A nanobody against a dinitrogenase iron-molybdenum cofactor biosynthesis domain-containing protein

The target was a dinitrogenase iron-molybdenum cofactor biosynthesis domain-containing protein from Oceanispirochaeta: MILALCSKGTDLDSELDERFGRCENFLIYDTEEETFLSLKNMAKDEAGGAGLLAVQLIVDQGAGVLIAPEVGPQGMDALIQFGIPVFKQGKSKTANAAIKAWSNHQLPLIEKNKSTGLRRA

The starting nanobody, numbered sequentially along its chain, was: QVQLQESGGGLVQAGGSLRLSCAASGTINSNSVMGWYRQAPGKEREFVATINGKGNTRYADSVKGRFTISRDNAKNTVYLQMNSLKPEDTAVYYCAVLIFSSSFELYWGQGTQVTVSS

Structure prediction before any mutation:
């Protein structure tokens, strides 16, 4: 499973960022290989559309789960289309702490039912 | 404007294989993602697989190891090789193109029926 997390730093001991679209970095963690990479969030400097560009960045890394703070409606719509569930990261914690909490089923799933998502044919 | 034309659906026995194809017309940039989604009767449309312009793929857990997505960027065509088909795979399969720009643009095909008999 490939996890994406929002981080103020570049390693798993870094503090989680309170923002999704404008976070400093994404951490991309592979739970099977137990490896990670840090990805600078180029979307954080955009005048608009940061949430959608952030989704593109993590999708390009093959993320299958997002652990994040609040995600805006357009970002949630895109994540739903890619089949990426979003879990609430909770209070200020490190990426390691969030990964452990997620693996123990302690993070709540963010509801998707209020978005303008997929049209039924 | 992007238009999508799907082919390859049909009836197959459980354990069989099908290959879906979807050709996109119009302008598709390197930020585009092509994918397959499906909708079974009485259920919501669900993600099956995506492939980006660099060839990075994602799969729903229910199809990993059985389905393979690929694309031919020169033909703007995406393929879904479906192996070891199960009755639970019975659905209308939709091709999609997802484009990241200043907004999120989503284009759908008309769908092709896949029916897996036991």

Nothing was measured in this work, and every structure and outcome came from computational prediction.

The first round changed the nanobody's arginine 58 to asparagine in CDR2, with leucine 98 to phenylalanine and phenylalanine 100 to leucine in CDR3. The variant scored far below the starting design, which remained the baseline. Arg58 had hydrogen-bonded to the backbone of target Ala63 and Phe82, and both CDR3 residues had rested against Phe82. The variant could not be placed reliably, leaving the cause unclear.

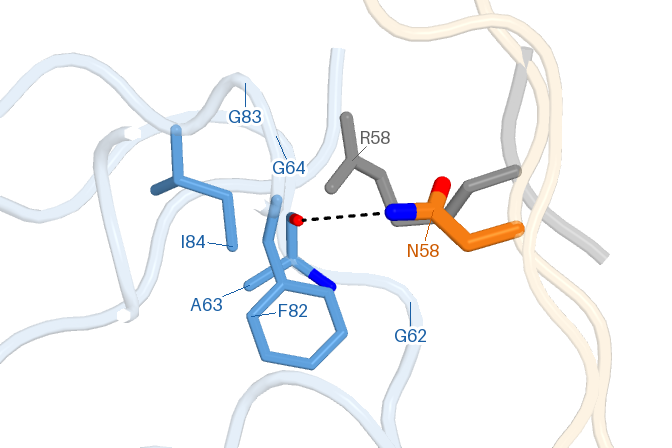
Arginine 58 to asparagine near target Ala63, Phe82 and Ile84, with the old side chain gray, the new one orange and the target's residues blue. Here and below, any dashes link polar atoms that lie close in one sampled model; a bond that most other predictions lack is treated as absent in the text.

Round two made two CDR2 replacements, lysine 54 to asparagine and asparagine 56 to tyrosine, and the product was predicted to bind more weakly. Lys54 had no lasting partner, whereas Asn56 had hydrogen-bonded to the backbone of target Asp60. Losing that bond may have mattered, but no dependable structure emerged to show it.

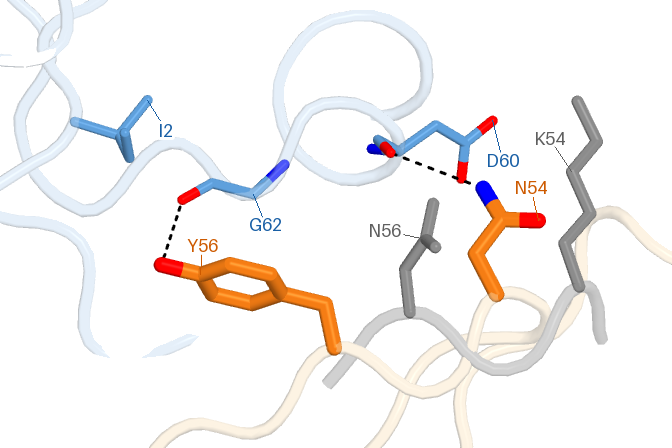
Asparagine 56 to tyrosine and lysine 54 to asparagine, near target Asp60 and Gly62.

In round three, threonine 50 to isoleucine in CDR2 accompanied phenylalanine 104 to tyrosine and leucine 106 to methionine in CDR3. The set was computed to be unfavorable. Phe104 had lain against target Leu52, Ala78, Gln81 and Phe82, while Thr50 and Leu106 met the same patch. With the new arrangement uncertain, no one replacement could be blamed.

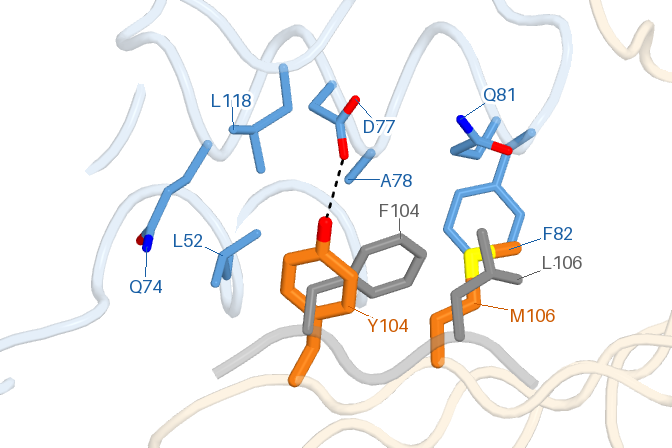
Phenylalanine 104 to tyrosine and leucine 106 to methionine, near target Leu52, Ala78 and Gln81.

Round four combined threonine 50 to valine, phenylalanine 100 to tyrosine and serine 103 to arginine, and scored far below the baseline. Phe100 had covered target Leu52, Val55, Gln56 and Phe82, and Ser103 had grazed Leu52. An added hydroxyl and a charge may have suited this largely nonpolar surface poorly, although the complex was too uncertain to inspect.

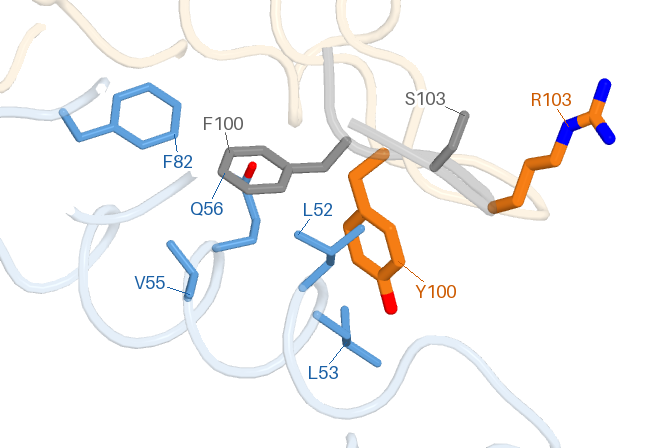
Phenylalanine 100 to tyrosine and serine 103 to arginine, near target Leu52, Val55 and Gln56.

Round five changed lysine 54 to asparagine, arginine 58 to asparagine and, in CDR3, serine 101 to glycine. This design was predicted to bind more tightly and became the baseline. The long Arg58 had reached target Gly62, Ala63 and Ile84 as well as Phe82, whereas the compact Asn58 hydrogen-bonded to the backbone of Phe82 and Gly83. A short amide can pair with exposed backbone while giving up little flexibility, which may have helped. Asn54 only brushed target Asp60, and position 101 had no steady contact before or after. Elsewhere, binder Asn56 settled against target Gly62, and binder Asn31 lost its bond to target Gln56.

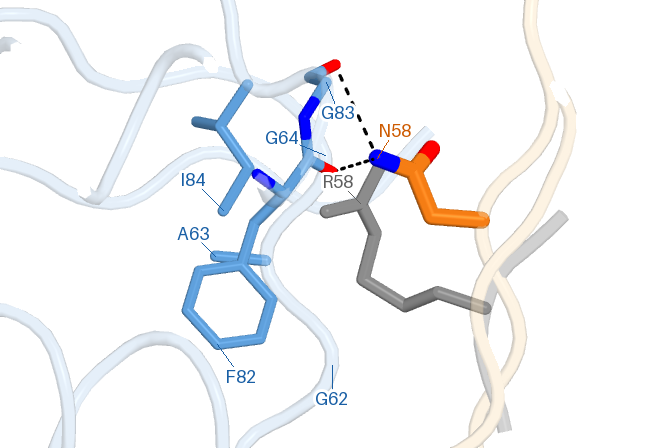
Arginine 58 to asparagine, near target Gly62, Phe82 and Gly83.

Round six introduced asparagine 52 to threonine in CDR2, asparagine 56 to tyrosine and phenylalanine 100 to leucine. Predicted binding was essentially unchanged, and the baseline was retained. Backbone hydrogen bonds to target Val59 and Asp60 disappeared, perhaps offset by Tyr56 lying along target Asp60, Gln61 and Gly62. Leu100 touched the same residues as the phenylalanine had, suggesting that a ring was dispensable there.

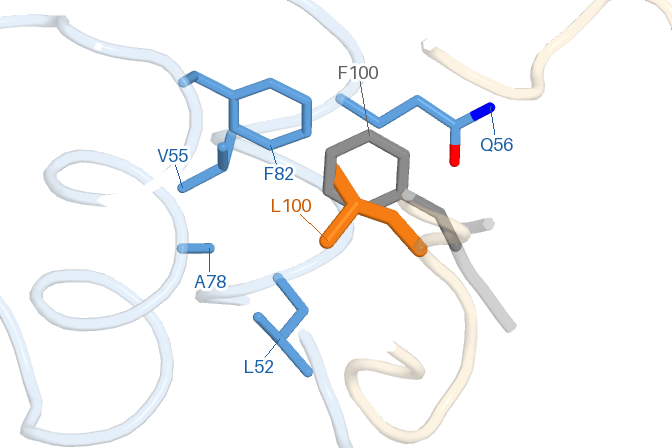
Phenylalanine 100 to leucine, near target Val55, Gln56 and Phe82.

Leucine 98 to phenylalanine and phenylalanine 100 to leucine were paired in round seven, and were computed to be strongly unfavorable. Both outgoing residues had contacted target Phe82, and no trustworthy placement was found for their successors. The pair had now fared badly twice, for reasons the contacts did not reveal.

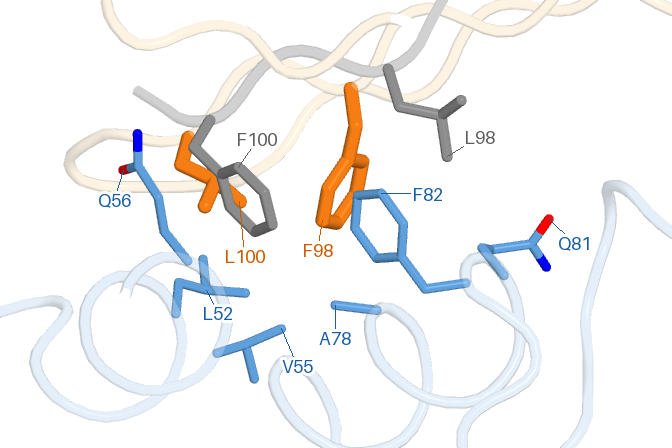
Phenylalanine 100 to leucine and leucine 98 to phenylalanine, near target Val55, Gln81 and Phe82.

Round eight took asparagine 54 to threonine, leucine 98 to isoleucine and phenylalanine 100 to methionine. The variant was predicted to bind much more weakly. Both CDR3 side chains stayed nonpolar, so hydrophobicity beside target Phe82 was apparently not sufficient. Shape may have mattered, but the binding geometry was unresolved.

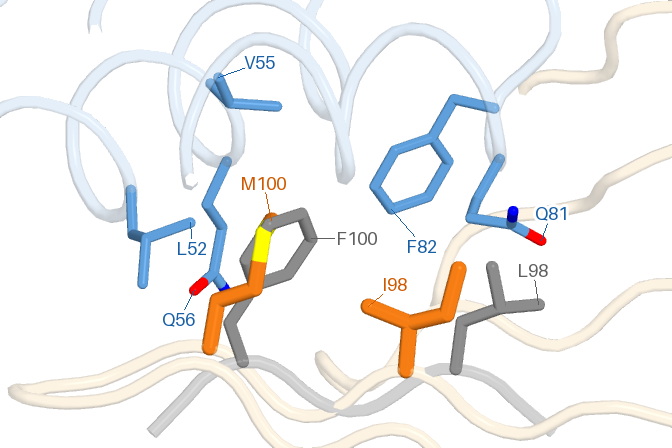
Phenylalanine 100 to methionine and leucine 98 to isoleucine, near target Val55, Gln56 and Phe82.

In round nine the replacements were asparagine 52 to threonine, phenylalanine 100 to leucine and phenylalanine 104 to leucine. The design scored above the baseline and succeeded it. Binder position 52 traded a backbone hydrogen bond with target Val59 for packing against that valine, a role suited to threonine's methyl group. Leu104 kept target Ala78 and Gln81 but released Leu52 and Phe82, while Leu100 picked up Leu52. Relative to round six, the difference lay in keeping Asn56, introducing Leu104, or both.

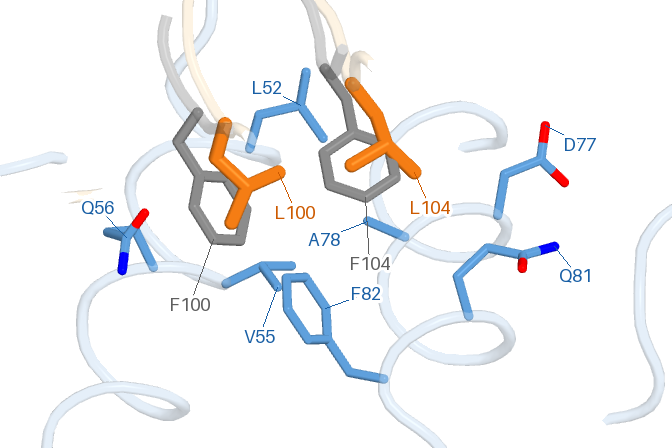
Phenylalanines 100 and 104 to leucine, near target Leu52, Ala78 and Phe82.

Round ten, leucine 100 to arginine with leucine 106 to phenylalanine, was computed to be highly unfavorable. Arg100 formed a salt bridge with target Asp60 but abandoned Leu52, Val55 and Phe82. Phe106 still met target Gln81, though binder Leu98 and Leu104 no longer did. The ion pair probably could not repay the lost packing.

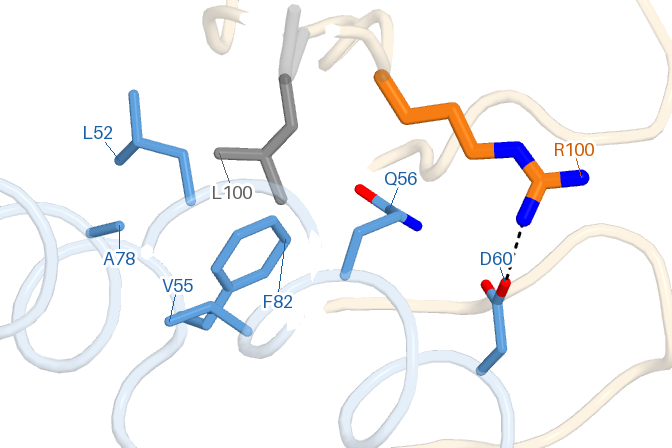
Leucine 100 to arginine, near target Val55, Asp60 and Phe82.

Round eleven changed asparagine 54 to arginine, asparagine 58 to tyrosine and leucine 100 to serine, and scored far below the baseline. It removed both the amide bonded to the backbone of target Phe82 and the leucine that covered the neighboring nonpolar surface. Either loss could have been costly, but no reliable complex was obtained.

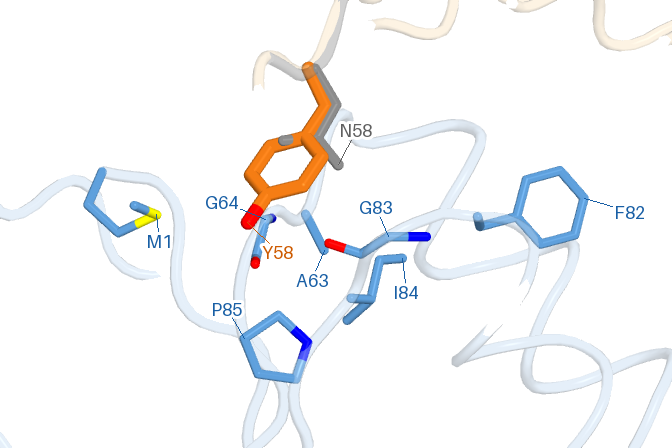
Asparagine 58 to tyrosine, overlaid on the earlier design's pose, near target Phe82, Gly83 and Ile84.

With leucine 104 to phenylalanine and leucine 106 to lysine, the design of round twelve was predicted to bind more tightly, and both replacements were carried forward. The restored ring added target Leu52 and Asp77 to its contacts, and its backbone hydrogen-bonded to target Gln74. Lys106 lay against target Gln81, as leucine had, and also formed a salt bridge with Asp77. Unlike Arg100, this charge arrived without sacrificing its position's packing, which may explain the contrast. Binder Asn54 also gained a bond to the backbone of target Asp60.

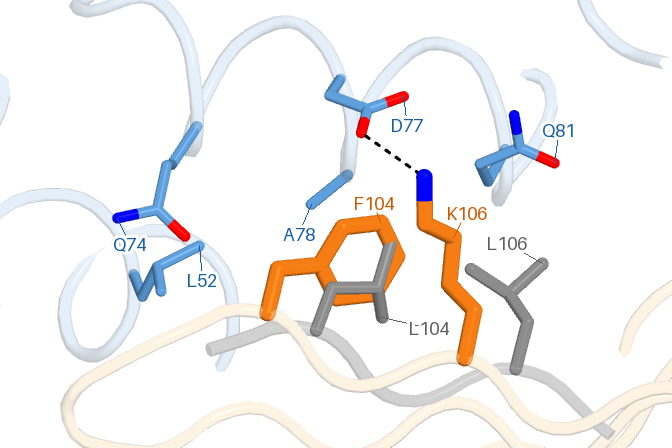
Leucine 104 to phenylalanine and leucine 106 to lysine, near target Gln74, Asp77 and Gln81.

Round thirteen brought leucine 98 to threonine, phenylalanine 104 to tryptophan and lysine 106 to threonine. It scored below the baseline. Both threonines hydrogen-bonded to target Gln81, but the nanobody shifted, with the bulkier Trp104 now reaching target Val55 and Phe82. The salt bridge to target Asp77 and the bond to Gln74 were lost, as was the bond from binder Asn54, and these losses plausibly outweighed the gains.

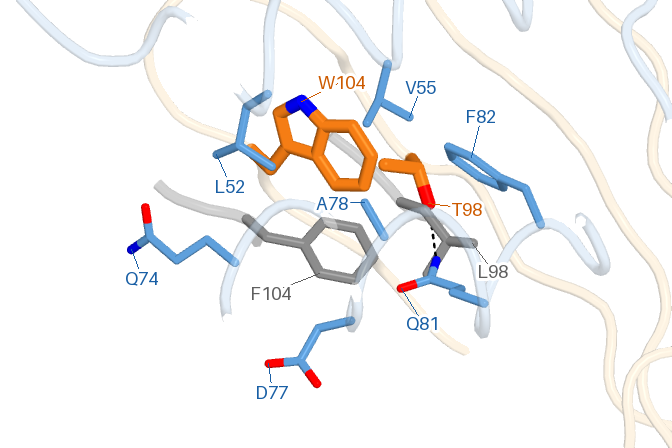
Phenylalanine 104 to tryptophan and leucine 98 to threonine, near target Val55, Gln81 and Phe82.

Round fourteen altered only CDR2, with threonine 50 to serine, threonine 52 to valine and asparagine 58 to threonine. The result was predicted to bind far more weakly. The outgoing threonines had made only glancing contacts, so the loss of the Asn58 bonds to target Phe82 and Gly83 was a likely cause, though the variant gave no credible structure.

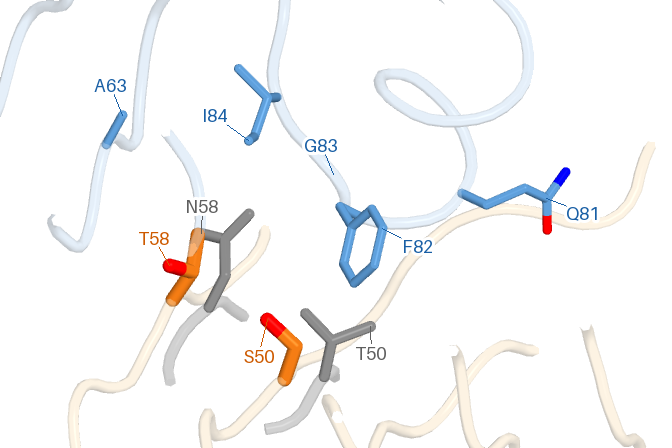
Asparagine 58 to threonine and threonine 50 to serine, near target Gln81, Phe82 and Gly83.

Round fifteen made a single replacement, leucine 98 to phenylalanine. It was computed to be favorable and entered the baseline. Leucine had touched only target Phe82, while the broader ring also covered Gln81, probably filling the space better. Binder Asn31, Thr52 and Leu100 gained contacts with target Gln56, Val59 and Leu52, respectively. This design differed from the variant of round seven only by Thr52 and Lys106, so the value of pairing Phe98 with Leu100 appeared to depend on one or both.

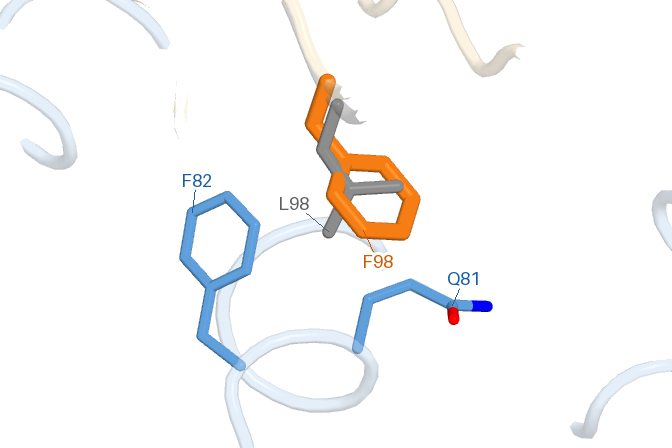
Leucine 98 to phenylalanine, near target Gln81 and Phe82.

In round sixteen, valine 33 to phenylalanine in CDR1 joined asparagine 56 to proline and phenylalanine 104 to tyrosine. The variant scored about level with the baseline and was not kept. Tyr104 hydrogen-bonded to target Asp77 and the Ala78 backbone, and Phe33 covered target Gln81 and Phe82. However, binder positions 54 and 56 lost their bonds to target Asp60, and positions 98 and 104 lost touch with Phe82. The exchanges seemed to cancel.

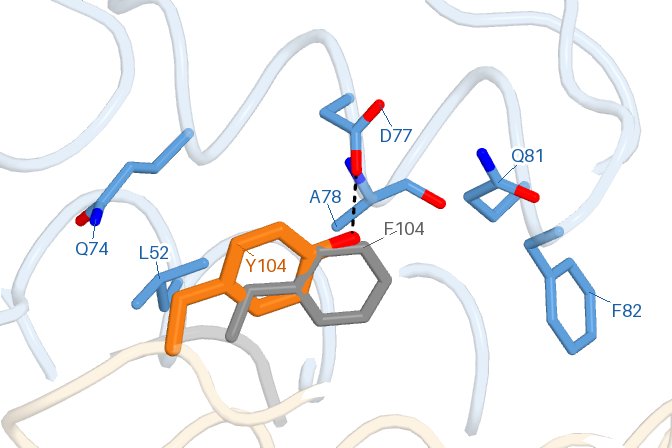
Phenylalanine 104 to tyrosine, near target Gln74, Asp77 and Ala78.

Round seventeen changed asparagine 54 to arginine, asparagine 56 to tyrosine and phenylalanine 104 to leucine, and was computed to be unfavorable. Arg54 preserved a bond to the backbone of target Asp60, but Tyr56 did not, and Leu104 gave up target Gln74, Gln81 and Phe82. Since Leu104 had been part of a gain in round nine, the cost may have come from the new surroundings or from the CDR2 replacements.

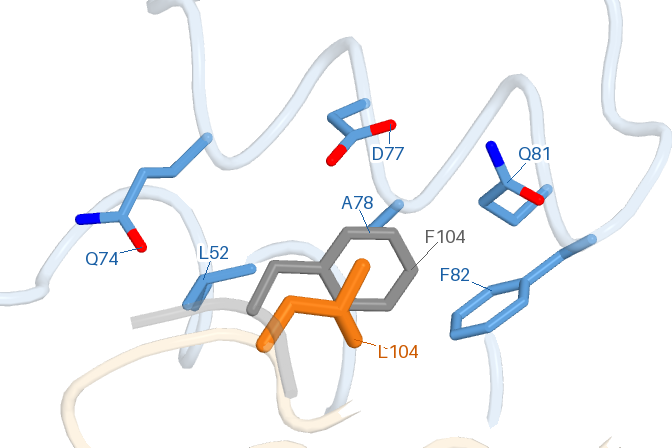
Phenylalanine 104 to leucine, near target Leu52, Gln81 and Phe82.

The best design was that of round fifteen, predicted to bind far more tightly than the starting nanobody, with a confidently modelled interface: QVQLQESGGGLVQAGGSLRLSCAASGTINSNSVMGWYRQAPGKEREFVATITGNGNTNYADSVKGRFTISRDNAKNTVYLQMNSLKPEDTAVYYCAVFILGSSFEKYWGQGTQVTVSS

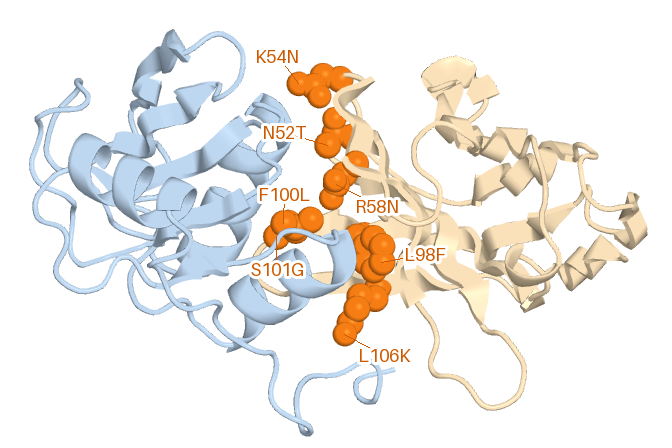
The final complex, with the target pale blue, the binder pale orange and side chains that differ from the start as orange spheres.

The predictions favored a binder that surrounded target Phe82 and the adjacent helical surface of Leu52, Val55, Ala78 and Gln81 with mostly nonpolar side chains. CDR3 supplied aromatic rings at 98 and 104 and a leucine at 100, supported by the binder's unchanged Val33, Tyr37, Phe47 and Thr50. Around this core, the preferred residues were polar: asparagines at 54 and 56 for the backbone of target Asp60, another at 58 for the backbone of Phe82 and Gly83, threonine at 52 against target Val59, and lysine at 106 opposite target Asp77.

The predictions disfavored designs with arginine, serine, tyrosine or methionine at binder position 100, with tyrosine or threonine at 58, or with any tested replacement of Thr50, and tyrosine at 56 never accompanied a gain. These cautions came from grouped replacements, as only Phe98 was tested alone. On the whole, the computed outcomes argued against trading established packing for a new polar contact, and against dismissing a side chain after seeing it in only one background.